The target was large ribosomal subunit protein bL21 from Pseudarthrobacter chlorophenolicus. The site lay on its strands and neighbouring loops, where hydrophobic side chains sat among polar and charged ones.

Target sequence: MVYAIVRAGGRQEKVSVGDFVTLNRVAGGAGSTIELPALLLVDGDKITTAAADLAKVTVTAEILQDLRGPKIVIQKFKNKTGYKKRQGHRQELTKVKITGIK

The binder was a 123-residue nanobody, which started as: EVQLLESGGGEVQPGGSLRLSCAASGFTFSKYFMSWYRQAPGKQREWVSVISTGGSTGYAESVKGRFTISRDNAKNTLYLQMSSLRAEDTAVYYCVRLYLKGYPGADDPHDYWGQGTLVTVKP

Predicted starting complex, target first:
């Protein structure tokens, strides 16, 4: 039984094989495979944190789909005349499935 | 019912030491991997250290040699001994009970987080 902590974008994620993880948008279409750098590997009671050993660890994920985050409505007021302007914004995200940790 | 209560944070000078404690209740403490995470102002949470049920430990590269995680299963308490503290160690430190798929307690699929305790290393 194995899990890893990986760095994906500016975040750290705790993952096991079969997990679904939402990342900031990454290049590649659905079905593409990407690798995520590991910061920690746990295999049963064995814990690996040495950089040289972690460099050999491969965490693979399959891109499932591009997603957009929740729509954020930004309401802007220009001076005190009561003018309103609304802008929509959504984060660009990618859903992946962790397919291997070795 | 799961409770994790951190203590021991405060202000310290560079090069100083602090010991963080986390009192755990509402679960069988000895059956869970436990971890420390931290979050500096304006930064994402990051993993600091982990300890297995059997006492094996792991540390983030940035804290190796300076921090020591330990547990006392008789007292249901997790510890983080911090030494040689630096300004970049300033953060809120969180005690975490880890969900690990396939381990005892796997029918509760949540990591549980304490409220955090603030450590400030004055420049």

All the structures and changes in binding here were computed, not measured. Numbering runs sequentially along each chain and follows no antibody scheme.

In the starting model, the binder's W47 and V50 lay against a hydrophobic patch formed by target I5, L40 and I47. CDR2 serines hydrogen-bonded to target D45, while CDR3 reached target M1, Y3, K14 and G44. Each candidate was built on the best design so far, called the baseline.

The first candidate carried G105Y, at a CDR3 glycine with no steady contact with the target. With this mutation in place, the binder was predicted to bind worse than the baseline. The tyrosine found no lasting partner either, and the binder adopted a different pose. Losing glycine's flexibility may have shifted the loop in this background.

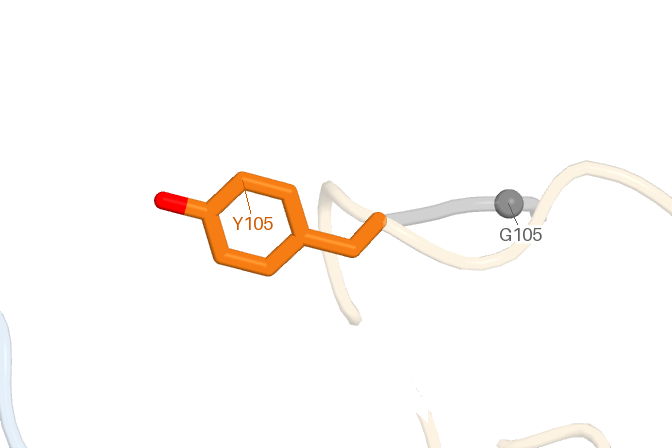
G105Y, with the old binder laid onto the new pose, the old side chain gray and the new one orange; target residues, blue in close-ups, are too distant to be drawn here. The close-ups each come from a single predicted structure, whose polar contacts are dashed; some don't hold up in repeat predictions, and the text doesn't count them.

Y103W enlarged a CDR3 aromatic that rested on target M1 and G44 and hydrogen-bonded to the G44 backbone. The binder bearing it was expected to stick about as well as the baseline, so it was not kept. Tryptophan still touched G44 but lost the hydrogen bond and M1, which binder K101 picked up. That suggested the tyrosine's hydrogen bond was dispensable.

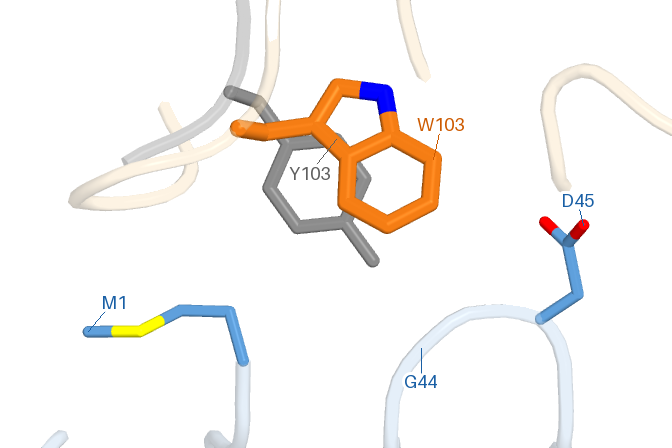
Y103W, shown with target M1, G44 and D45.

L100P replaced the CDR3 leucine that sat against target Y3. What it did, basically, was reduce predicted binding sharply, and no reliable pose emerged. Proline restricts the backbone and lacks leucine's reach, so it plausibly disturbed both the loop and the packing against Y3.

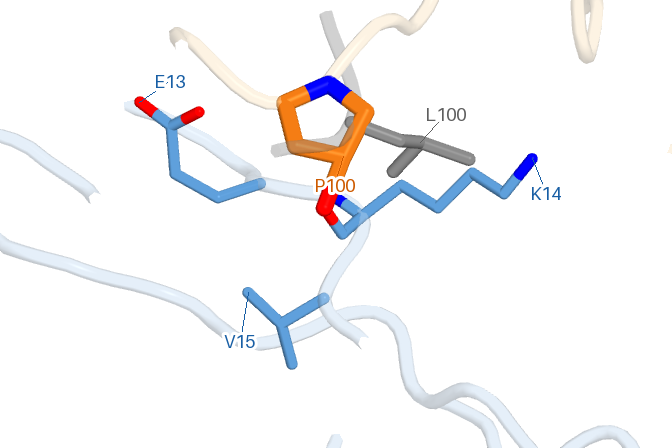
L100P, with the old binder laid onto the new pose and target E13, K14 and V15 drawn.

G58L added a branched side chain to a CDR2 glycine that only grazed target I47 and T49. Modelled binding was severely impaired, and the binder could not be placed with confidence. There may have been no room for leucine so close to the target.

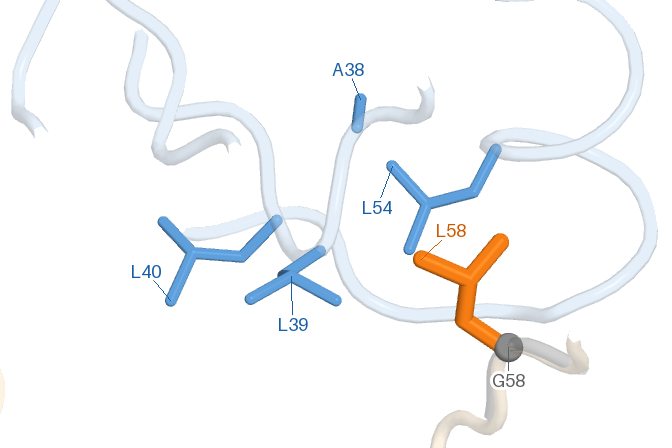
G58L, with the old binder overlaid on the new pose beside target A38, L39, L40 and L54.

Y99I changed a CDR3 residue whose backbone hydrogen-bonded to target K14. This candidate fell far short of the baseline in predicted binding and had no dependable pose. A backbone bond alone did not explain such sensitivity to the side chain; perhaps tyrosine supported a loop shape that β-branched isoleucine could not.

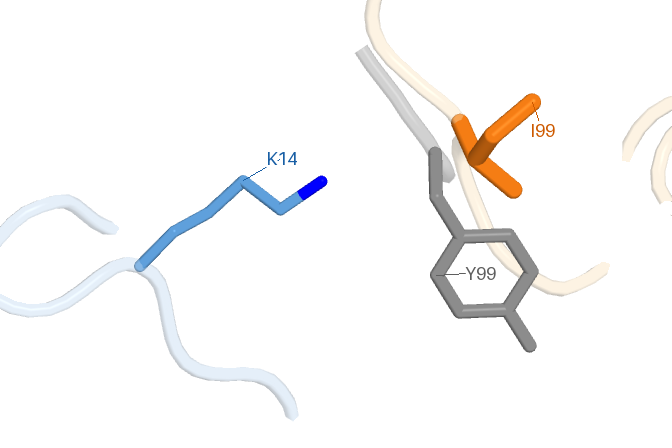
Y99I, shown with target K14.

Y59T shortened a CDR2 residue that just brushed target T49. With threonine there, the binder was predicted to bind better, and it became the baseline. T59 was equally peripheral, but contacts moved elsewhere. Binder L100 reached target M1, and binder K101 hydrogen-bonded to the backbone of target V17. Meanwhile, binder K64 lost its bond to the T49 backbone, and binder Y103 let go of target G44. The benefit was probably indirect, through a resettling of the interface.

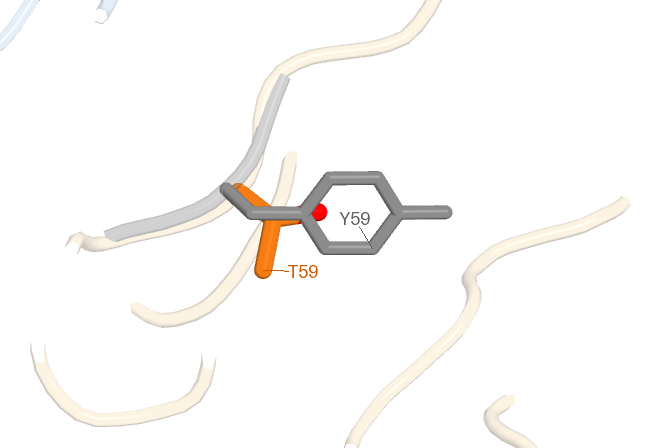
Y59T, with no target residue near enough to be drawn.

F33R put a charge in CDR1, where phenylalanine lay against target M1 and V42. The resulting binder was expected to stick far less well than the baseline, and its placement was uncertain. Those nonpolar neighbours likely offered arginine little compensation for the water it would have to shed.

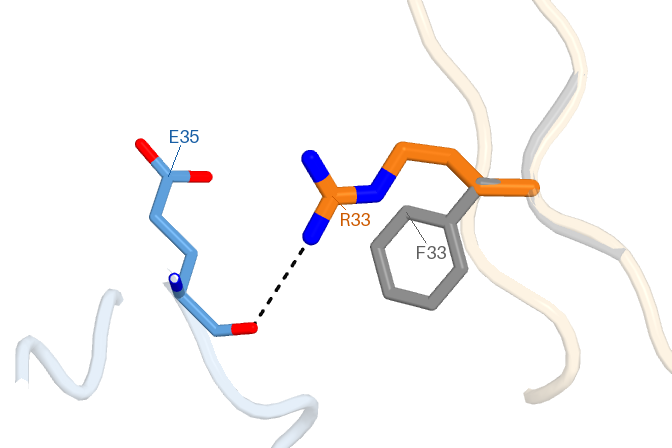
F33R, with the old binder laid onto the new pose and target E35 drawn.

K101R exchanged one positive residue for another in CDR3, where lysine bonded to the backbone of target V17 and formed a salt bridge with target D19. The effect was a large drop in predicted binding, with no trustworthy pose. Charge alone was apparently not enough: arginine's broad, flat tip may not have fitted where lysine's compact amine did.

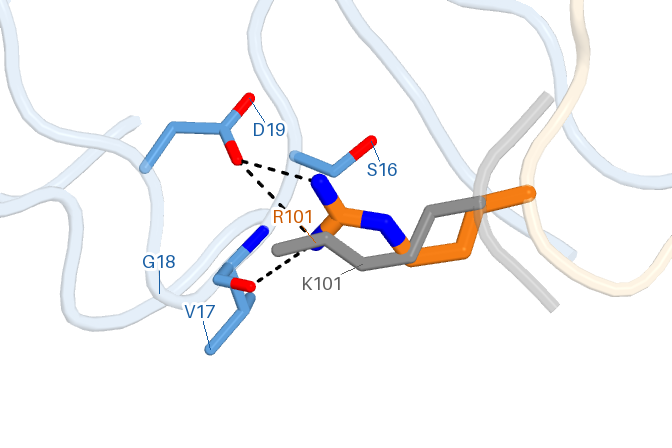
K101R, shown with target S16, V17, G18 and D19.

Y103V trimmed the CDR3 tyrosine, which by now leaned only on target M1. Computed binding was improved, and the mutation joined Y59T in the baseline. Valine hardly reached M1, so the contacts did not explain the gain. Possibly a large ring was a burden here once it no longer engaged target G44.

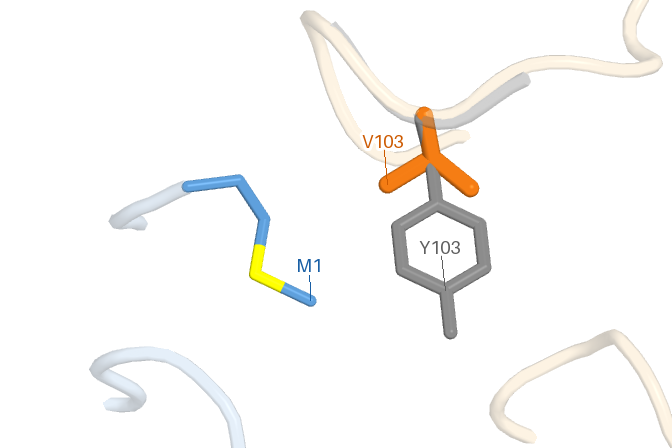
Y103V, shown with target M1.

V103D put an acid at the same position, replacing the valine that skimmed target M1. It roughly matched the baseline in predicted binding, so valine stayed. Aspartate made contact with M1, binder K64 hydrogen-bonded to target T49, and binder L98 and D111 settled against target Y3 and K14, respectively. The extra contacts brought no clear advantage, and the position seemed to accept small side chains of quite different polarity.

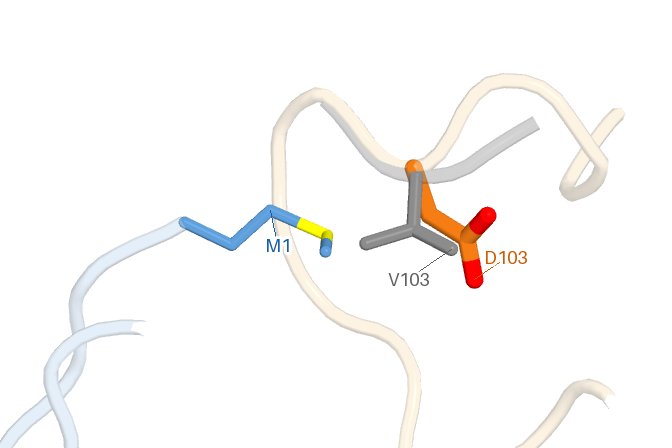
V103D, shown with target M1.

G105Y came up again, now on the Y59T/Y103V baseline, where the glycine still had no steady partner. This time the binder was predicted to bind about the same, and the mutation was not retained. Tyrosine again made no lasting contact. Binder W47 and K64 gained contacts with target T49, while framework Q44 lost its contact with target R11. The cost of replacing this glycine apparently depended on the surrounding sequence.

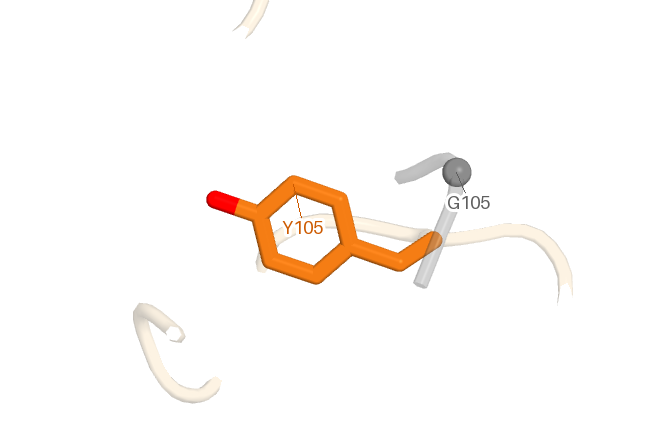
G105Y, with no target residue close enough to be shown.

S52N lengthened a CDR2 serine that, in this baseline, only lightly touched target D45 and I47. The binder bearing it was expected to hold the target much more weakly. Asparagine did hydrogen-bond to both the backbone and side chain of D45, and binder F33 and K64 gained contacts with target Y3 and T49. However, binder Q44, V50 and K101 lost their packing against target R11, I47 and S16, respectively. Accommodating the larger residue may have cost more across the interface than its hydrogen bonds returned.

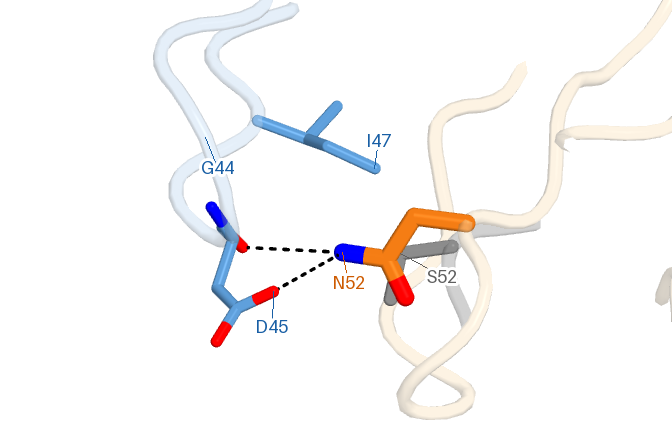
S52N, shown with target G44, D45 and I47.

L100P/K101G changed adjacent CDR3 residues. The leucine had covered target M1 and Y3, and the lysine had engaged target S16, the V17 backbone and D19. Together the mutations cut predicted binding drastically and left no convincing pose. L100P had been damaging alone on the starting design and may have sufficed here, so the share due to K101G could not be separated.

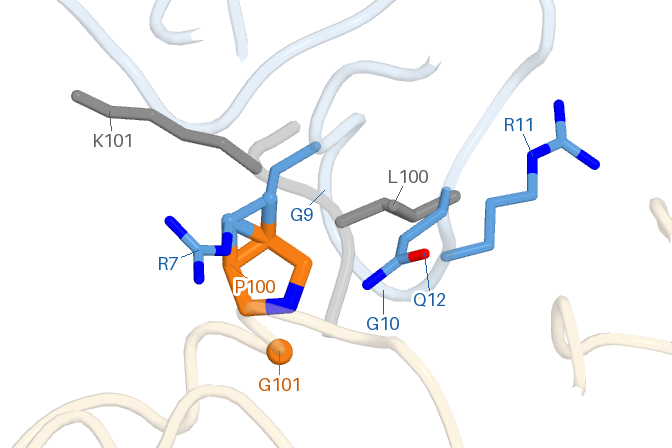
L100P/K101G, with the old binder laid onto the new pose near target R7, G9, G10, R11 and Q12.

V103D/P109E replaced the valine at the edge of target M1 along with a CDR3 proline that had no stable target contact. Modelled binding was improved, and both mutations entered the baseline. D103 rested on M1, binder K64 bonded to target T49, and binder L98 met target Y3, while E109 found no steady partner. V103D alone had produced those contacts without a clear gain, which pointed to P109E, either by itself or together with D103. A change in loop flexibility or overall charge was a possible reason.

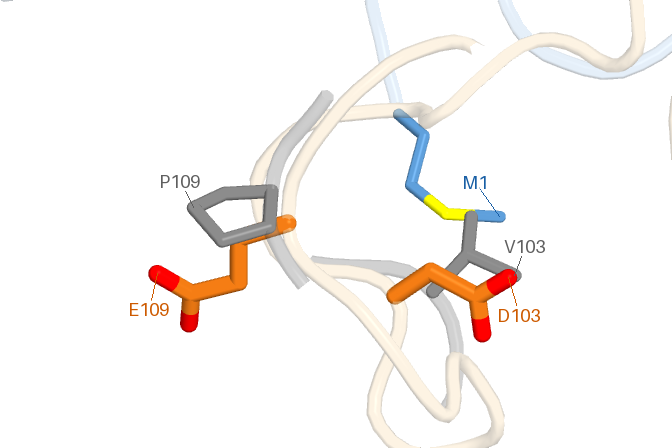
V103D/P109E, shown with target M1.

L100F put an aromatic ring in place of the CDR3 leucine lying on target M1 and Y3. In predicted binding, it underperformed the baseline by a wide margin. Phenylalanine kept both partners and added target V42, but binder S56 lost its bond to the target D45 backbone and its packing against target I47. Binder K64 also lost its bond to target T49. The extra bulk plausibly levered the CDR2 side away.

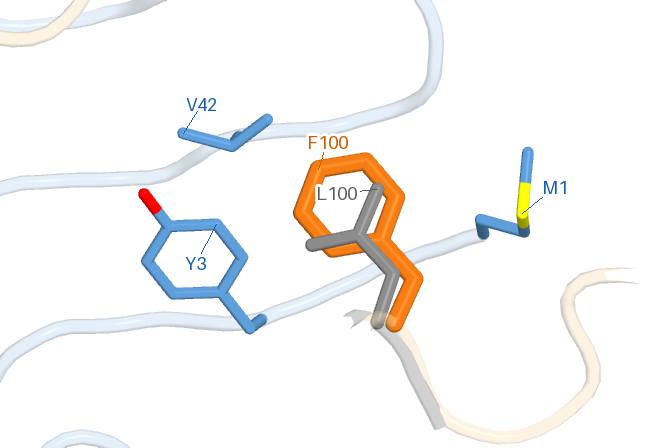
L100F, shown with target M1, Y3 and V42.

L100M/K101F replaced that same leucine on target M1 and Y3, plus the lysine that met target S16, V17 and D19. With the pair in place, the binder was predicted to bind far worse, and no pose could be assigned reliably. Phenylalanine could supply neither lysine's salt bridge nor its side-chain hydrogen bond, and methionine may have fitted less snugly, but neither mutation was tried alone.

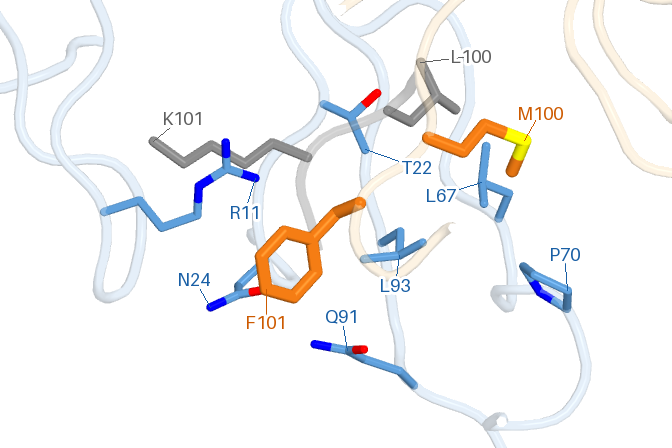
L100M/K101F, with the old binder laid onto the new pose and target R11, T22, N24, L67, P70, Q91 and L93 drawn.

The best design overall came from the V103D/P109E candidate and differed from the start by Y59T/Y103D/P109E. It was predicted to bind far better than the starting nanobody, with a confidently modelled interface.

Final sequence: EVQLLESGGGEVQPGGSLRLSCAASGFTFSKYFMSWYRQAPGKQREWVSVISTGGSTGTAESVKGRFTISRDNAKNTLYLQMSSLRAEDTAVYYCVRLYLKGDPGADDEHDYWGQGTLVTVKP

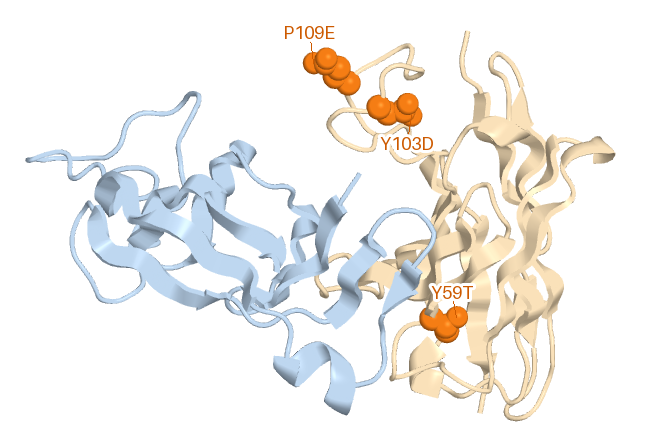
The whole final complex, with the target pale blue, the binder pale orange and the side chains that differ from the start as orange spheres.

Taken together, the predictions favored a binder with closely fitting hydrophobic residues: W47 and V50 over target I5, L39, L40 and I47, F33 on target V42, and L98 and L100 around target M1, Y3 and K14. Polar contacts surrounded these. The binder's small S52 and S56 bonded to target D45, its K64 to target T49, and its D111 and Y99 backbone to target K14, while its K101 reached target D19 and the V17 backbone. Several of these positions were never mutated, so their importance rested on the modelled contacts alone.

Where central binder positions were varied, the predictions favored keeping phenylalanine at 33, serine at 52, glycine at 58, tyrosine at 99, leucine at 100 and lysine at 101. The things to avoid were added bulk at 52, 58 or 100, proline at 100, isoleucine at 99, and arginine at 33 or 101. The predicted gains came from the margins of the interface, with threonine at 59, a smaller residue at 103, and glutamate at 109 alongside D103.